# Shaping a minibinder for a Bacillota iron chaperone

The target is an iron chaperone from Bacillota, or possibly one domain of it: MYKNFEEYIFKIENEKIKEKLIKIFEWIEENYPMLDTRIAWNQPMFTHHGTFIIGFSFATSHISVAPEWNVIDIFREEIENSGYKTGKKIFRITLKDELPFGILKDILDFTIDDKKEILTFWKPQEKKEC

The starting design is a helical minibinder of 92 residues: GFEELYEAFDELRNRVMARLRGSPDEPNIAMAFDDLYDVIDFGDEAGNPERIRQRDAFLAAIRRLFADDPGLADRLRSVVLGLFAELLRRNQ

In silico complex, binder last:
Amino acid sequence: MYKNFEEYIFKIENEKIKEKLIKIFEWIEENYPMLDTRIAWNQPMFTHHGTFIIGFSFATSHISVAPEWNVIDIFREEIENSGYKTGKKIFRITLKDELPFGILKDILDFTIDDKKEILTFWKPQEKKEC
Amino acid sequence: GFEELYEAFDELRNRVMARLRGSPDEPNIAMAFDDLYDVIDFGDEAGNPERIRQRDAFLAAIRRLFADDPGLADRLRSVVLGLFAELLRRNQ
């Protein structure tokens, strides 16, 4: 089942990006053994009882980290204060960056707790009253 | 302008994702939008062939999924291509 992660990693041509992704995935698997893995839209992701937790992708010179769509806003200040650049839905880890395990821990702990009773892939959207 | 296209892109993304909520296509399309935001927000990969291939696959998937609303699919295509074109001009 996890062979698609190995195939995904194998095709990465930049050895520094490959090494960084392997370290991230090994850290998550060691510290969050309750999480499952899958591929969607050619992107590796981690799930918990079927619900999306966090996704990853790569490009030539960076790794992109994709939490659930509102989580970037919650953690944006922490991410940028640590030296990582954010977009609307993702943040990037470049070749020169250290791996942000503290940020990943905070995002994973928050998301797992926030979705602990969610059984759908995304959180059901609820009407906001204020 | 780029800002107007970006606002339209956000609006169209919200409409698409609202229509797909709970469907089996939701995870793939959400991840595909994240690929596009990665290009659009940072601006440095609009000419990368892999990003262009991802963009074109996304637009094809939207056209298929929204065959009943071709206006939405056409608008999203025009906005996405416009954003990539503006980014390429900025990089010259």

The site spans target strands carrying F52, S64, I90 and R92, and loops carrying W41, W69, K88, K89 and W122. The binder lays helix 2 across it, with helices 1 and 3 touching the edges.

All structures and binding changes here come from computer prediction rather than lab measurement. Each trial starts from the best design so far, called the parent, and its swaps are kept only if it comes out ahead.

## 1. R51->M

Problem: Binder R51, in helix 3, sits near another positive charge, target R92. What does a neutral methionine do here?

Solution: Predicted affinity is about the same, so the parent stays. M51 makes no lasting target contact, and binder E45 loses its salt bridge to R92. Any relief from repulsion may be offset by lost polar contacts.

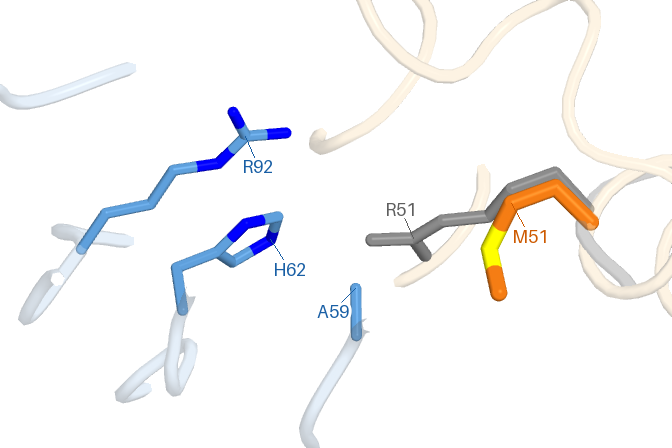
R51->M near target A59, H62 and R92, with the old side chain in gray, the new one in orange and target residues in blue. Here and below, any dashes link polar atoms that lie close in one sampled model; some don't hold up in repeat predictions, and the text doesn't count them.

## 2. F58->Y

Problem: Binder F58, in helix 3, only grazes target W41. What happens when its ring gains a hydroxyl?

Solution: The swap is expected to reduce affinity. Y58 rests against W41, while the bridge from binder E45 to target R92 disappears. Trial 1 loses that bridge harmlessly, so the cost may lie in accommodating the polar hydroxyl.

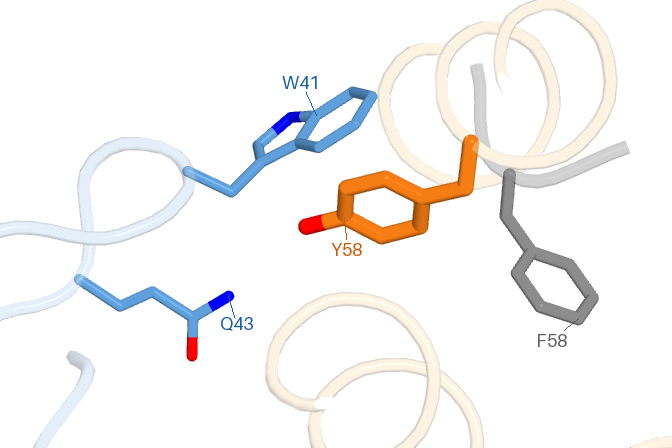
F58->Y beside target W41 and Q43.

## 3. R13->Y/D41->L

Problem: Binder R13, in helix 1, leans on target W69. Binder D41, in helix 2, touches target G87 and hydrogen bonds to the K88 backbone. How do tyrosine and leucine fare in their places?

Solution: The pair comes out far behind in the prediction, and the binder cannot be placed reliably. Leucine's side chain cannot make aspartate's hydrogen bond, which is a plausible cause, but either swap could be responsible.

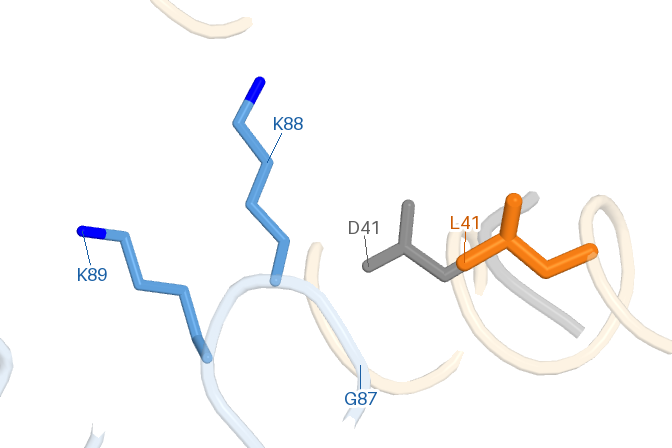
D41->L with target G87, K88 and K89.

## 4. D44->Q

Problem: Binder D44, in the loop after helix 2, forms a salt bridge with target R92. What if it becomes an uncharged glutamine?

Solution: Affinity is expected to fall. Q44 hardly reaches R92, and binder E45 loses its bridge too, though binder D38 gains a hydrogen bond to target H62. A negative charge here probably helps hold the loop against the arginine.

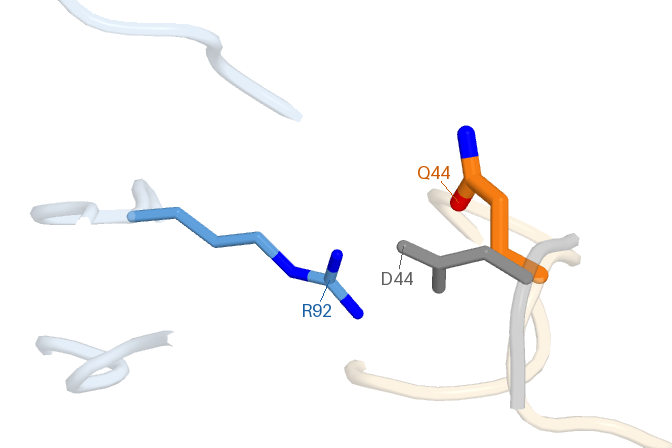
D44->Q next to target R92.

## 5. P27->A

Problem: Binder P27, early in helix 2, sits against target F121. How does alanine compare?

Solution: The prediction puts it level with the parent, and it is not kept. A27 still meets F121, suggesting that either small nonpolar residue can serve.

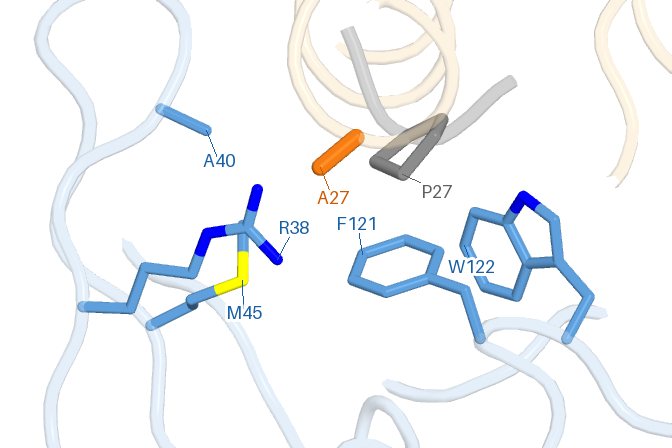
P27->A among target R38, A40, M45, F121 and W122.

## 6. F58->M

Problem: Binder F58 makes only glancing contact with target W41 from helix 3. What does a flexible methionine change?

Solution: Expected affinity holds roughly steady. Like tyrosine, M58 settles on W41, and the bridge from binder E45 to target R92 is lost. These contacts don't explain why the two swaps differ, though the position may prefer nonpolar side chains.

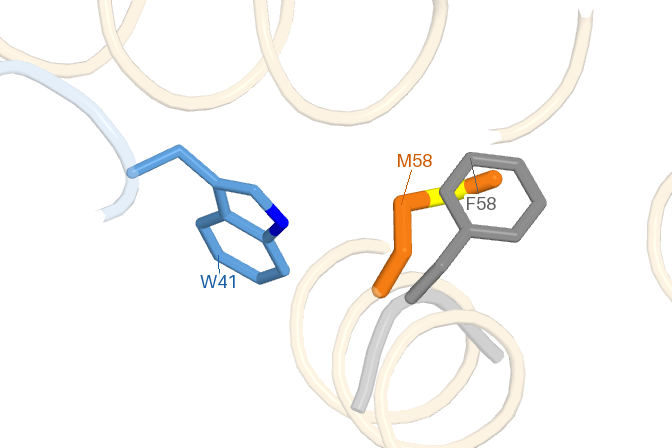
F58->M beside target W41.

## 7. A32->W

Problem: Binder A32, in helix 2, presses its methyl group against target W41. What happens with a much larger tryptophan?

Solution: This design comes out behind in the prediction. W32 still contacts W41 and new contacts form elsewhere, but binder N28 loses its hydrogen bond to the W41 backbone, and binder D38 its backbone hydrogen bond to target R92. The bulk may shift how the helix sits.

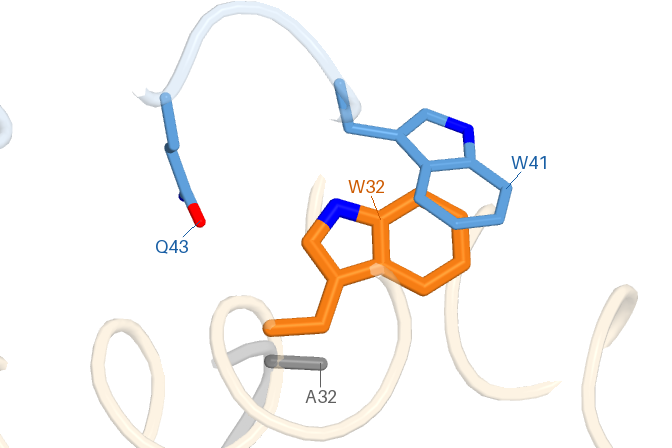
A32->W with target W41 and Q43.

## 8. A32->L/D35->I

Problem: In helix 2, binder A32 touches target W41, and binder D35 hydrogen bonds to target Q43. What do two branched, nonpolar side chains do here?

Solution: Together they are expected to reduce affinity. L32 and I35 lie against the same partners, but the hydrogen bond from position 35 is gone, as are some polar contacts to target R92. Crowding, lost polarity or both could be the cause.

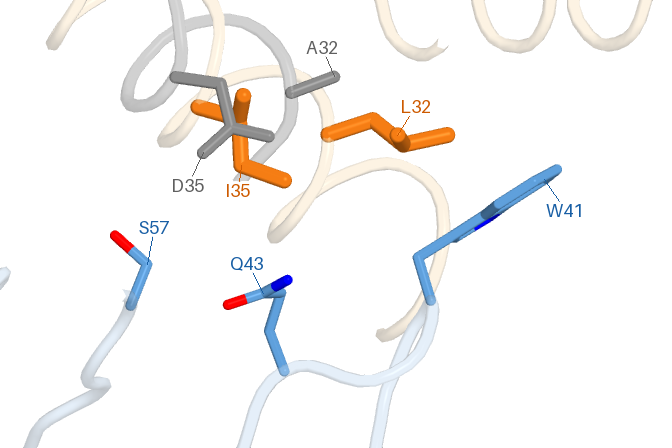
A32->L/D35->I near target W41, Q43 and S57.

## 9. F42->Q

Problem: Binder F42, late in helix 2, nestles among target K85, T86, G87, I90 and R92. How does polar glutamine fare there?

Solution: Predicted affinity drops sharply, and no dependable binding arrangement emerges. The ring likely anchors this end of the helix, offering a broad nonpolar face that glutamine lacks.

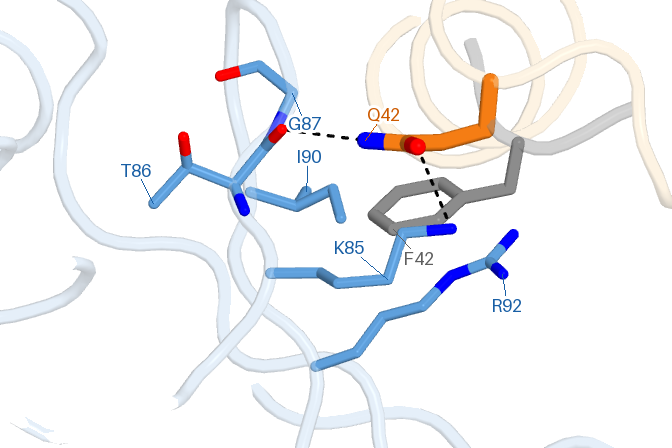
F42->Q among target K85, T86, G87, I90 and R92.

## 10. N28->D/D34->F

Problem: In helix 2, binder N28 touches target A40 and hydrogen bonds to the W41 backbone, while binder D34 just brushes target A66 and K89. What follows from aspartate at 28 and phenylalanine at 34?

Solution: The pair is expected to enhance affinity, and this design becomes the parent. D28 keeps the asparagine's contacts, while F34 fits among target F52, A66, W69, I90 and W122. Filling that hydrophobic pocket is a plausible reason, although neither swap is tested alone.

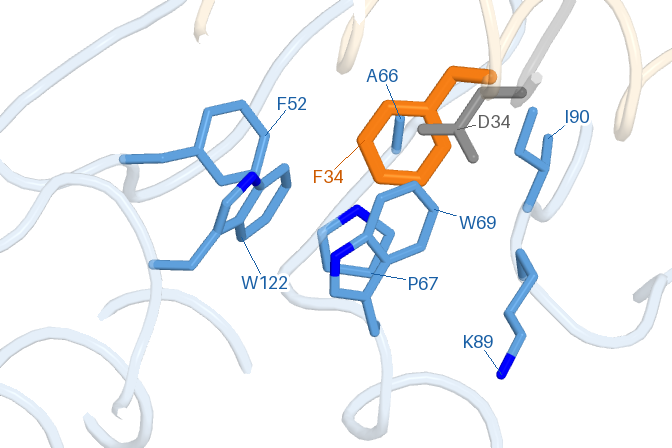
D34->F with target residues including F52, A66, W69, I90 and W122.

## 11. Y6->F/P27->A

Problem: In the new parent, binder Y6 in helix 1 lies along target K88, and binder P27 meets target R38 and F121. What comes of trimming both?

Solution: The prediction shows little difference, so neither swap is kept. F6 still contacts K88, and A27 retains F121 but leaves R38. Neither the hydroxyl nor the proline ring appears essential.

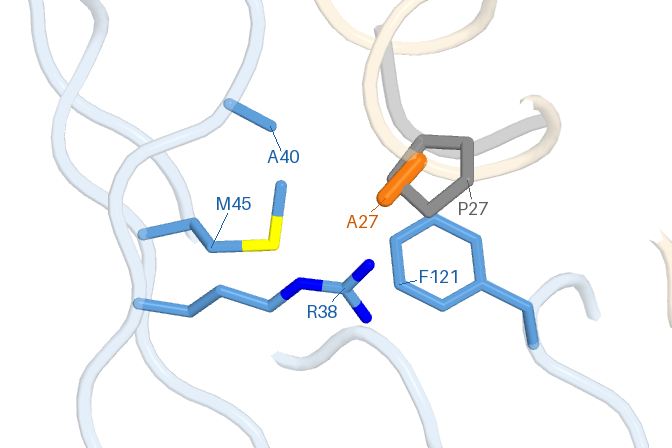
P27->A near target R38, A40, M45 and F121.

## 12. A18->Q/A32->F

Problem: Binder A18, in helix 1, has no consistent target partner, while binder A32 touches target W41. How does the design respond to glutamine and phenylalanine?

Solution: It falls behind the parent in the prediction. Q18 stays off the target, F32 contacts W41, and binder A61 loses its hold on that tryptophan. This fits the idea of limited room at 32, though an effect of Q18 cannot be excluded.

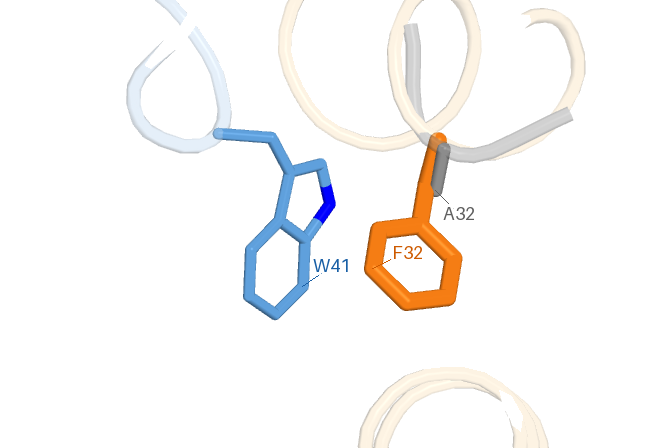
A32->F beside target W41.

## 13. M17->F

Problem: Binder M17, in helix 1, scarcely reaches target W122. What does an aromatic ring do in its place?

Solution: The swap comes out far ahead in the prediction and joins the parent. F17 lies against both target W69 and W122, which binder F34 also touches, so it probably completes an aromatic cluster across the interface. Binder D10 also gains a salt bridge to target K89, and binder P27 and M31 reach target M45 and G55, respectively.

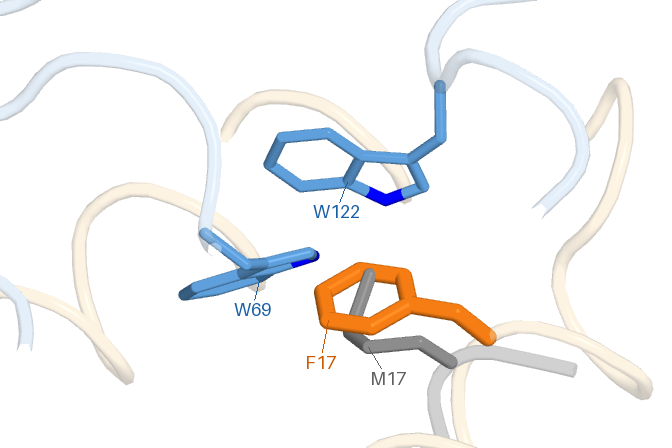
M17->F with target W69 and W122.

## 14. F34->Y

Problem: Binder F34 occupies the pocket formed by target F52, A66, W69, I90 and W122. What difference does a hydroxyl make?

Solution: Expected affinity is essentially unchanged, and F34 stays. Y34 keeps the same neighbors and adds a hydrogen bond to the backbone of target P67. That bond may only repay the cost of taking the hydroxyl out of water.

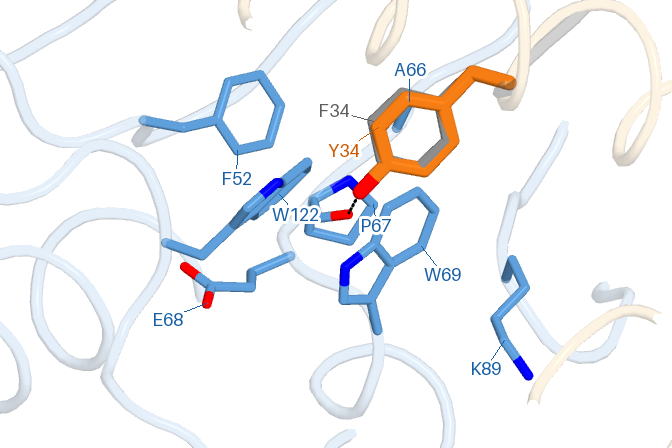
F34->Y with target residues including F52, A66, P67, W69 and W122.

## 15. R13->E/F17->M

Problem: Binder R13 rests on target W69, near the like charge of target K89, and binder F17 contacts target W69 and W122. What if the charge at 13 is reversed and methionine returns at 17?

Solution: The combination is expected to reduce affinity. E13 only skims K89, M17 only skims W122, and both positions lose W69. Given trial 13, removing the ring probably accounts for the loss, while the glutamate's own effect remains unclear.

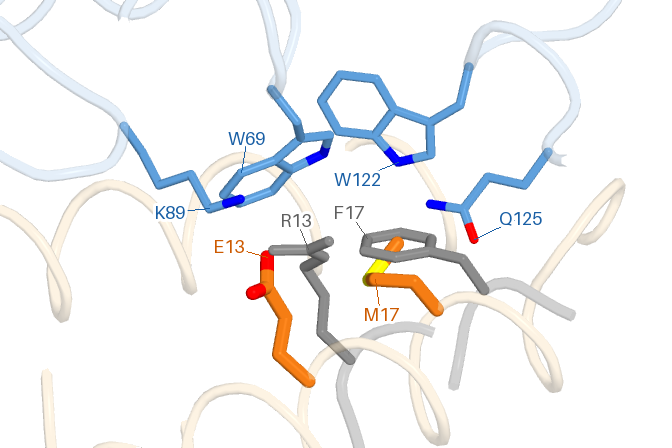
R13->E/F17->M near target W69, K89, W122 and Q125.

## 16. D10->M

Problem: Binder D10, in helix 1, forms a salt bridge with target K89. How does methionine fare instead?

Solution: In the prediction, it comes out behind. M10 finds no stable partner, and binder F34 moves from target F52, W69 and W122 toward G55 and F56. The salt bridge may help keep the binder aligned with the aromatic pocket.

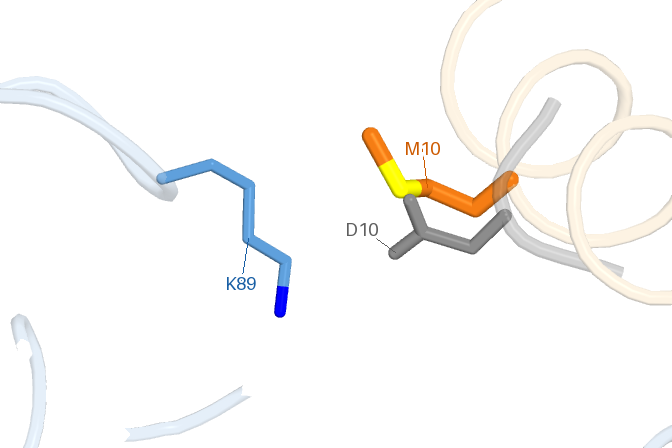
D10->M next to target K89.

## What this target wants from a binder

The best design carries M17->F/N28->D/D34->F and comes out far ahead of the start, with a confidently predicted interface: GFEELYEAFDELRNRVFARLRGSPDEPDIAMAFFDLYDVIDFGDEAGNPERIRQRDAFLAAIRRLFADDPGLADRLRSVVLGLFAELLRRNQ

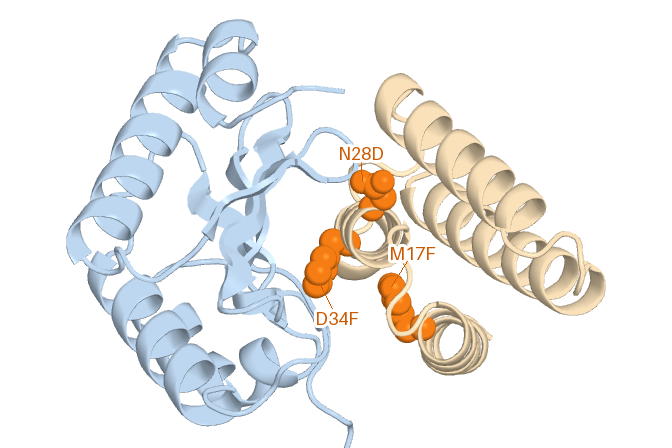
The final complex, with the target in pale blue, the binder in pale orange and side chains that differ from the start as orange spheres.

The predictions favor aromatic side chains in two areas. Binder F17 and F34 share the patch around target W69 and W122, with tyrosine about equally good at 34. Binder F42 covers the target surface from K85 to G87, along with I90 and R92.

Around these rings, the favored design sets acids against the target's basic residues: binder D10 pairs with target K89, and binder D38 and D44 with target R92. The bridge from binder E45 appears dispensable. Binder D28 and D41 hydrogen bond to the target backbone, while binder position 27 accepts proline or alanine.

The predictions argue against enlarging binder A32, placing tyrosine at 58, giving up the rings at 17 or 42, or removing the charge at 10 or 44. Replacing binder R13 and D41 together with tyrosine and leucine is strongly disfavored. An extra contact alone, as at binder position 58, is no guarantee of higher predicted affinity.